A minibinder on the surface of a HicB-like antitoxin

The surface covered by this binder belongs to a HicB-like antitoxin domain-containing protein from Saezia sanguinis. It is built largely from short helices and loops, with nonpolar side chains lying among charged ones. All structures and outcomes were computed, so each change in binding is a prediction rather than a measurement.

Target sequence: MKFPIRIRQEENELILDAVPAFAIVLNYRVLDTVRGQSVEEVEQKTKKLLSDTLHRFILADEYVGLPRMLSIYQKSELQVAEHNKIWTTVDIEVDDLALPVEQTSVTLPADLVKKLQAMASTIDSSVDMMLTVLLAHTRAEYKKD

Starting binder, 89 residues: SSLSPEEQKALSKRIEKEVVSFVKENGYLLEEIGKLVAEGIKEMISKGVSPFDITEFLGKLVNKLSSDPAIQRILKRLFISAFINVYEN

Structure prediction before any mutation:
Amino acid sequence: MKFPIRIRQEENELILDAVPAFAIVLNYRVLDTVRGQSVEEVEQKTKKLLSDTLHRFILADEYVGLPRMLSIYQKSELQVAEHNKIWTTVDIEVDDLALPVEQTSVTLPADLVKKLQAMASTIDSSVDMMLTVLLAHTRAEYKKD
Amino acid sequence: SSLSPEEQKALSKRIEKEVVSFVKENGYLLEEIGKLVAEGIKEMISKGVSPFDITEFLGKLVNKLSSDPAIQRILKRLFISAFINVYEN
């Protein structure tokens, strides 16, 4: 799967400037850490960053929309090259990843299951992902102190 | 493009204020937040804002709404879904 990326040149180094398909999920500070002396070096580091990002989001099928987002970008003109900016692509093999999960069974009240299903549908997700996020949020509240 | 950089910033800031104010007053009501964001995306498209500038704005908005990684993850999915749905319909 090919991803458009933009690289900016600053004095004596190249810096990852934009990854449009990941703009919602990657913040600018993470992109700014990807630097190199050649386009090839930045491309390889970007491949690793995006592969690691995909690994983190596979748990909840979060990138079901990724091919559709890439289609939107492909149908739209990306901005013309600026003086110190270079557009290129990185090719990432999107493999099925073994998720570090344990399967278990729980019995829940039917009304709670319906609520979880409705919440999951609102964000185009699954009940399993919704439970994971809610439990992570609850743990963060206990650690607030 | 049809907007100046200053006009695009003003549009983005107004939409940001609407969503931030809604969350402060009402919390993380996902369906309502999704509708507000979809309306903002449609307006940005109608004024010629590029898909890349829209998704960059959405990424910044996630960080503005919460610093909690779990809430950010929900918001990221919500905004990706809203973005795709607006462009496909």

The binder met the target mainly through its third and fourth helices, which lay against target Ile24, Met69, Ile72 and Tyr73 and formed salt bridges with target Glu62 and Arg68. Each mutant was made from the best design so far, called the reference, and compared with it. Mutations always refer to the binder.

The mutant with arginine 77 to tyrosine and glutamate 88 to asparagine, both in helix 4, was predicted to bind worse. Arg77 had hydrogen-bonded to the backbone of target Ala60 and Asp124, and Glu88 had paired with target Arg68. Losing these polar links may have mattered, but the mutant could not be placed reliably on the target.

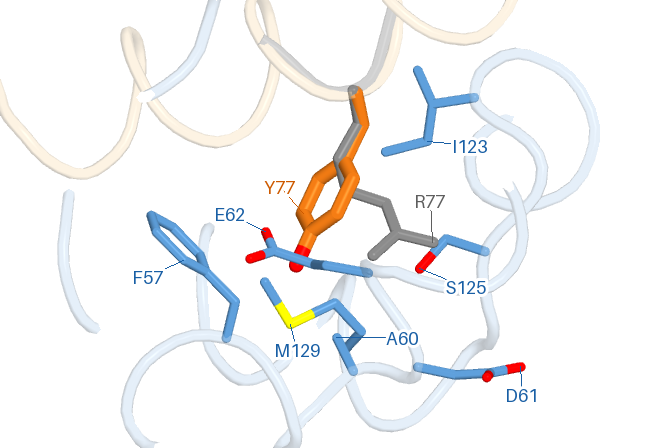
Arginine 77 to tyrosine, overlaid on the earlier pose near target Ala60, Asp61 and Ile123, with the old side chain gray, the new one orange and target residues blue. In every panel, a dashed line is a polar contact in that particular model; a bond that most other predictions lack is treated as absent in the text.

Serine 4 to threonine, in a loop, and alanine 82 to valine, in helix 4, increased predicted affinity and gave a new reference. Neither position held a steady contact before or after, so any effect was probably indirect. The binder shifted: its Phe52 left target Ala18 for Tyr73 and Trp87, and its helix 4 lost contacts with target Ile123 and Val133.

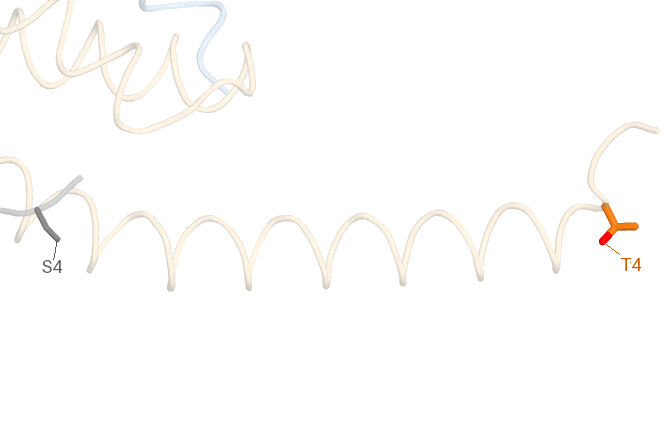
Serine 4 to threonine, with the old binder overlaid on the new pose and no target residue close enough to draw.

Aspartate 53 to asparagine in helix 3, with phenylalanine 79 to tyrosine in helix 4, made a far poorer predicted binder. Asp53 had no lasting contact, whereas Phe79 had rested on target Ile24. A hydroxyl may be unwelcome beside that nonpolar residue, although no dependable pose emerged to support the idea.

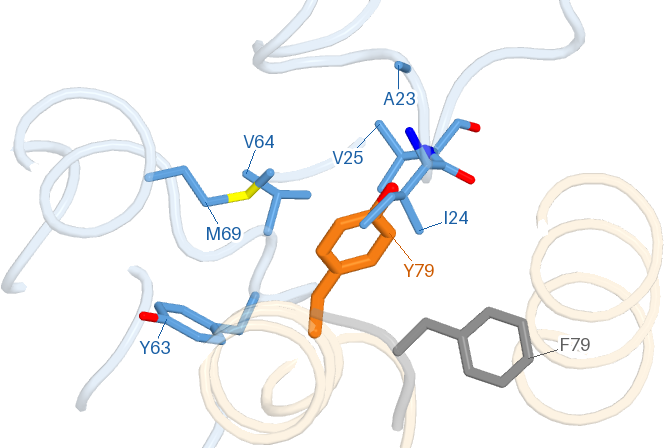
Phenylalanine 79 to tyrosine, overlaid on the earlier pose near target Ile24, Val25 and Met69.

Isoleucine 80 to glutamate and glutamate 88 to aspartate, in helix 4, were predicted to destabilize the complex. Asp88 kept the salt bridge to target Arg68. Glu80 exchanged packing against target Ile24, Val64 and Met69 for a hydrogen bond to the Gly65 backbone, probably poor compensation for placing a charge among nonpolar groups.

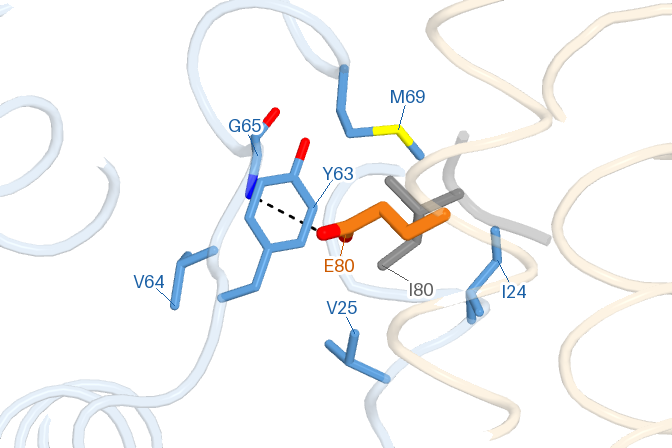
Isoleucine 80 to glutamate, with target Ile24, Val64, Gly65 and Met69.

With arginine 77 to isoleucine and isoleucine 84 to tyrosine, predicted affinity decreased. Ile77 packed against target Tyr63 and removed a positive charge from the vicinity of target Lys144, both seemingly helpful changes. Farther along helix 4, however, Tyr84 touched only target Arg68, where isoleucine had also reached Gly65 and Met69. The ring may have fitted poorly.

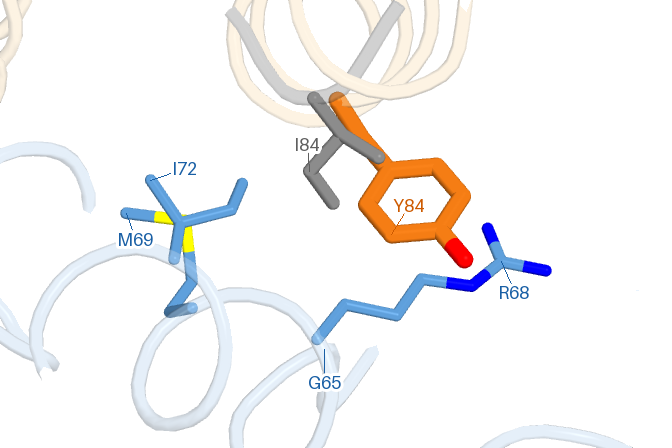
Isoleucine 84 to tyrosine, with target Gly65, Arg68, Met69 and Ile72.

Aspartate 53 to histidine and isoleucine 80 to alanine left predicted binding about the same, and the reference was retained. Position 53 still had no steady partner, and Ala80 only grazed target Ile24 and Val64. Since so much bulk could be spared, the earlier trouble with Glu80 may have come more from its charge than from lost packing.

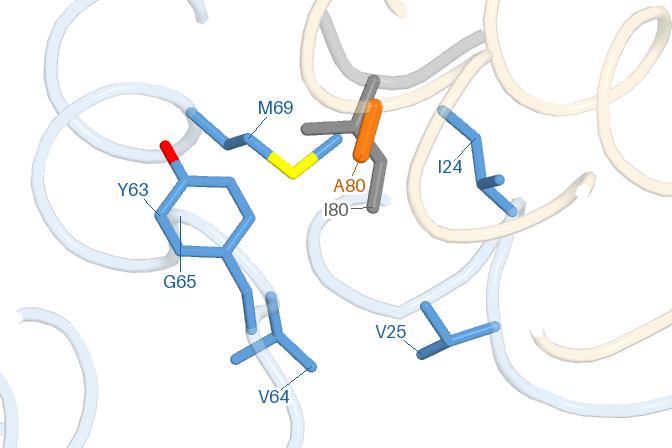
Isoleucine 80 to alanine, with target Ile24, Val64 and Met69.

Serine 12 to glutamine in helix 1 and isoleucine 74 to lysine in helix 4 gave a better predicted binder, and both were kept. Neither old residue had a steady contact in the reference, nor did Gln12. Lys74 brushed target Asp145, so charge attraction may have helped, though so faint a contact explains little.

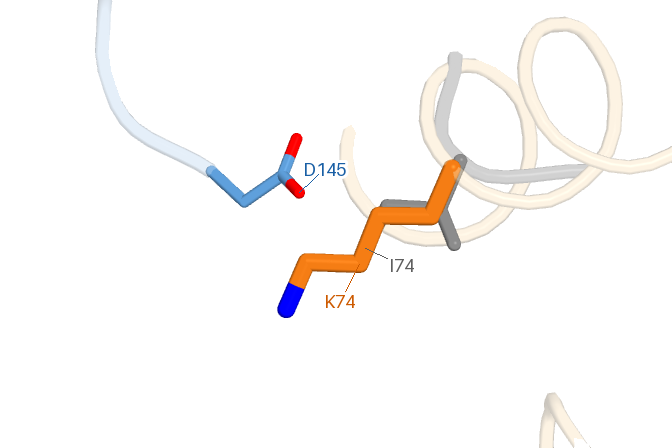
Isoleucine 74 to lysine, with target Asp145.

Lysine 24 to arginine in helix 1 and isoleucine 45 to arginine in helix 2 were predicted to stabilize the complex, and this mutant became the reference. Both positions stayed out of steady contact with the target. Binder Phe52 regained target Ala18, but the contacts offered no clear reason for the gain.

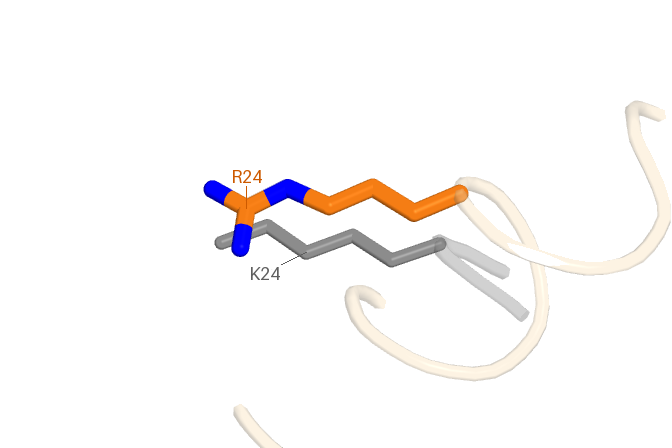
Lysine 24 to arginine, with no target residue near enough to be shown.

Proline 51 to serine in helix 3, together with lysine 76 to tyrosine in helix 4, lowered predicted affinity. Proline had touched target Tyr73 and Ser76, and serine kept only Tyr73. Binder Lys76 had lain against target Ile24 and Val25 while hydrogen-bonding to the Val25 backbone, a good use of a greasy stem with a polar tip. Tyrosine still touched Val25, but lost Ile24 and bonded to target Glu62 instead.

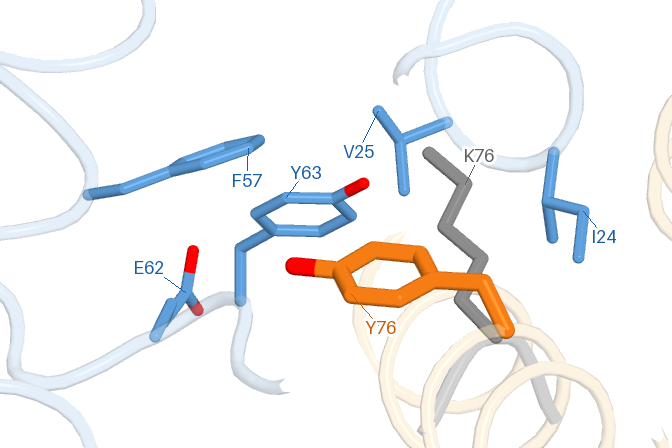
Lysine 76 to tyrosine, with target Ile24, Val25 and Glu62.

The mutant carrying phenylalanine 52 to proline and lysine 76 to glycine was predicted to bind worse. In helix 3, Phe52 had covered target Arg6, Ala18, Pro20 and Leu78; proline kept the latter two and added Tyr73. Gly76 scarcely reached target Ile24, lost the backbone bond and may have loosened its helix. New salt bridges from binder Asp53 and Glu56 to target Arg6 apparently did not compensate.

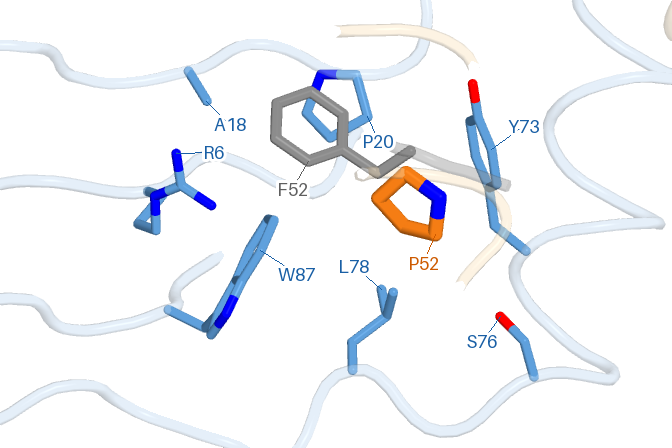
Phenylalanine 52 to proline, with target Arg6, Ala18, Pro20, Tyr73 and Leu78.

Lysine 60 to alanine in helix 3 and isoleucine 84 to leucine made no appreciable difference to predicted affinity and were not kept. Ala60 gave up the contact with target Tyr28, which therefore seemed dispensable. Leu84 lost target Gly65 but preserved the packing against Arg68 and Met69.

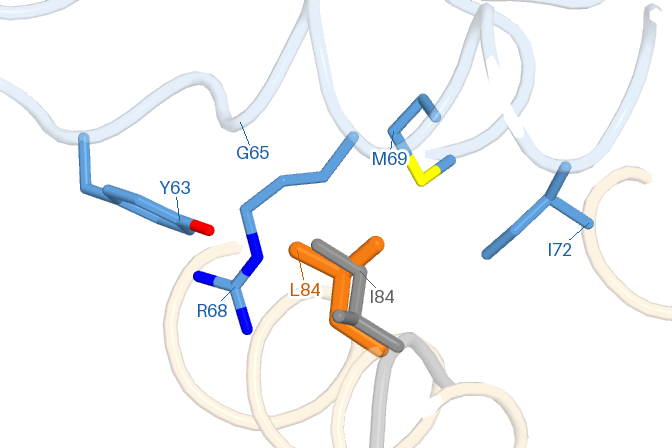
Isoleucine 84 to leucine, with target Gly65, Arg68 and Met69.

Arginine 73 to histidine in helix 4, paired with isoleucine 84 to leucine, was likewise predicted to bind about as well as the reference, which stayed in place. Histidine lay against target Glu62 as arginine had, and Leu84 repeated its contacts. Either aliphatic isomer appeared to serve at position 84.

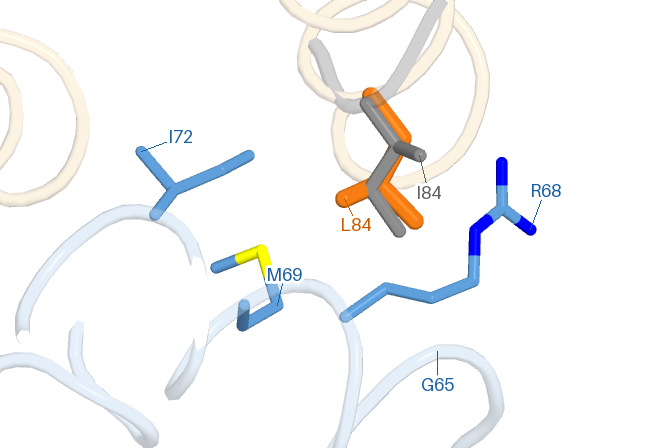
Isoleucine 84 to leucine in this mutant, with target Arg68, Met69 and Ile72.

Arginine 77 to tyrosine and isoleucine 84 to glutamate produced a poorer predicted binder. Arg77 had no steady partner in this reference, whereas Tyr77 packed against target Glu62 and Tyr63 and bonded to the Tyr63 backbone. Glu84 also hydrogen-bonded to Tyr63 and still touched target Arg68 and Met69. Stripping water from a carboxylate beside methionine may have cost more than the new bonds returned.

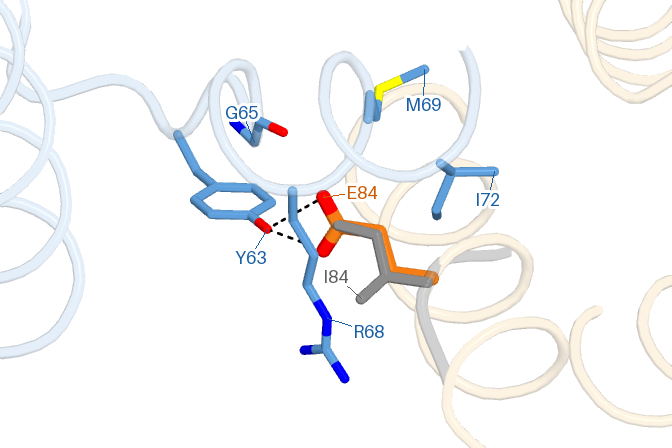
Isoleucine 84 to glutamate, with target Tyr63, Arg68 and Met69.

Phenylalanine 52 to proline with isoleucine 80 to tyrosine sharply decreased predicted affinity. Pro52 again traded target Arg6 and Ala18 for Tyr73, this time adding Trp87. Ile80 had touched target Ile24 and Tyr63; tyrosine reached Ile24, Val64 and Met69 and bonded to the Ala21 backbone. Contacts alone did not explain the loss, though a site content with alanine may have been crowded by the ring.

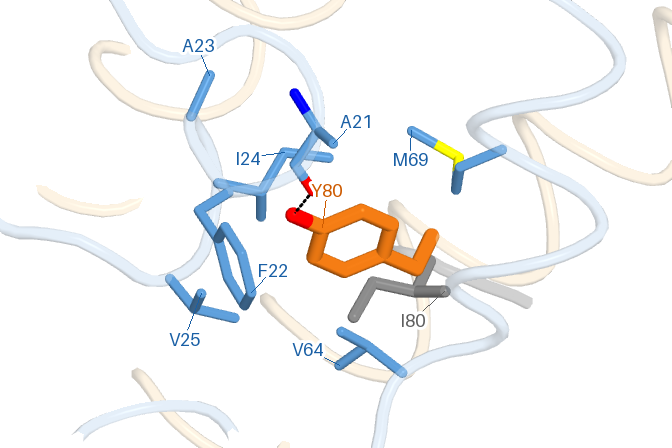
Isoleucine 80 to tyrosine, with target Ala21, Ile24, Val64 and Met69.

Asparagine 85 to isoleucine and tyrosine 87 to leucine, near the end of helix 4, were predicted to destabilize the complex greatly. Position 85 had no steady contact in either form, and leucine touched target Ile72 as tyrosine had. A broad ring may cover Ile72 better, but the size of the loss remained unexplained.

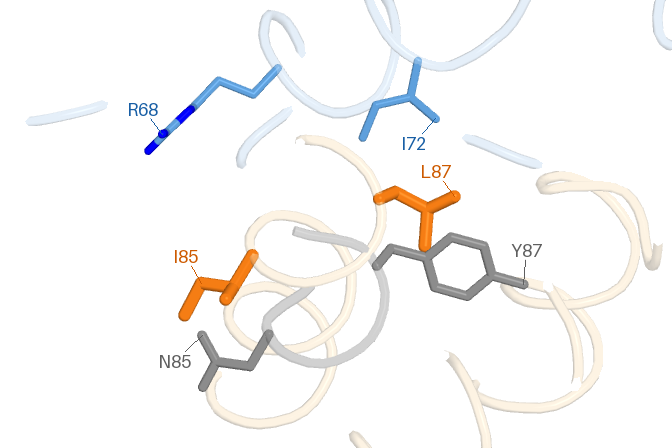
Tyrosine 87 to leucine and asparagine 85 to isoleucine, with target Arg68 and Ile72.

The combination of proline 51 to tyrosine and arginine 77 to asparagine was predicted to bind far worse. Tyr51 kept target Tyr73 but exchanged Ser76 for Ile72. Asn77, unlike the unengaged arginine, bonded to the backbone of target Glu62 and touched Tyr63. The whole binder moved, perhaps because a large ring did not fit where compact proline had sat.

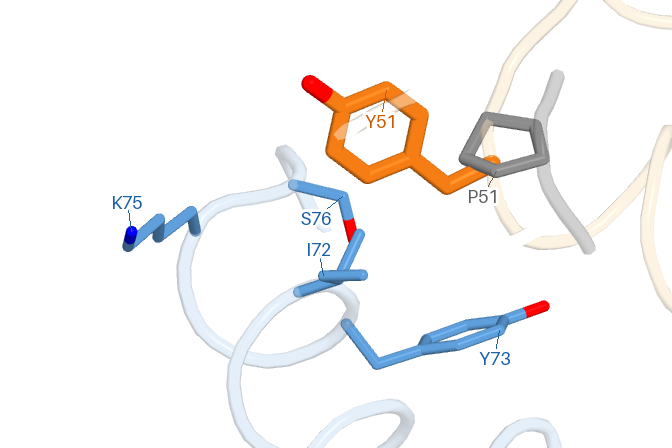
Proline 51 to tyrosine, with target Ile72, Tyr73 and Ser76.

Predicted affinity fell with proline 51 to glutamine and lysine 76 to isoleucine. Gln51 retained target Tyr73 and Ser76, and Ile76 retained target Ile24 and Val25. The visible loss was the hydrogen bond to the Val25 backbone, also absent with tyrosine and glycine at position 76, which suggested that it mattered.

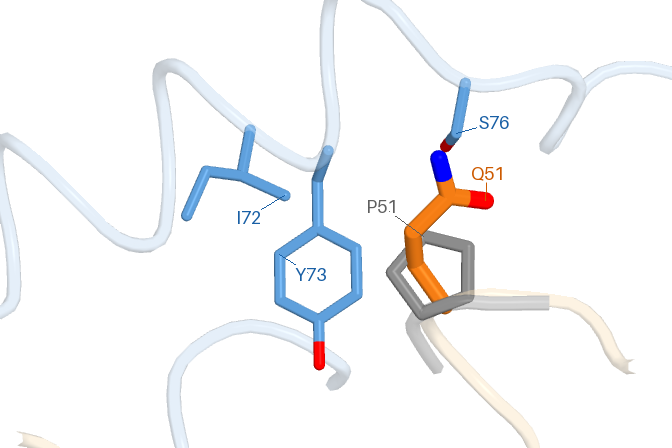
Proline 51 to glutamine, with target Ile72, Tyr73 and Ser76.

Phenylalanine 52 to leucine and phenylalanine 83 to tyrosine were predicted to bind better and were carried forward. Leu52 kept target Ala18 and Pro20, released Arg6 and Leu78, and gained Trp87, perhaps sitting more comfortably in that nonpolar patch. In helix 4, Tyr83 packed against target Met69 and Ile72 as phenylalanine had. Neither mutation was tested alone.

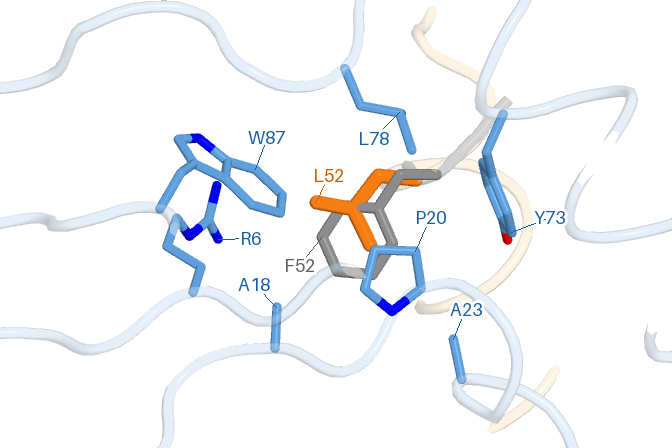
Phenylalanine 52 to leucine, with target Arg6, Ala18, Pro20, Leu78 and Trp87.

This mutant was the best design overall, a far better predicted binder than the start, with a confidently modelled interface. It had acquired Thr4, Gln12, Arg24, Arg45, Leu52, Lys74, Val82 and Tyr83.

Final binder: SSLTPEEQKALQKRIEKEVVSFVRENGYLLEEIGKLVAEGIKEMRSKGVSPLDITEFLGKLVNKLSSDPAIQRKLKRLFISVYINVYEN

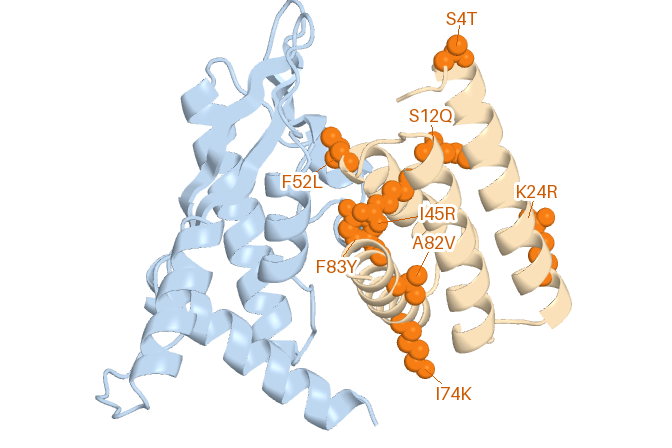
The final complex, with the target pale blue, the binder pale orange and side chains that differ from the start as orange spheres.

Because mutations came in pairs, preferences at single positions remain inferences. In binder helix 3, the predictions favored proline at 51 against target Tyr73 and Ser76, and leucine at 52 against target Ala18, Pro20 and Trp87. Binder Thr55 and Leu58, never varied, covered target Ile24, with Thr55 also bonding to target Tyr73.

In helix 4, they favored lysine at 76 to reach the target Val25 backbone, a small or medium nonpolar residue at 80 against target Ile24, and aromatic rings at 83 and 87 against target Ile72. Position 84 suited isoleucine or leucine beside target Met69, and an acid at 88 paired with target Arg68.

The predictions disfavored mutants with glutamate or tyrosine at binder positions 80 or 84, tyrosine at 79, proline at 52, or replacements of Pro51, Lys76, Arg77 or Tyr87. New hydrogen bonds repeatedly failed to rescue such mutants, while several predicted gains came from positions with little or no target contact.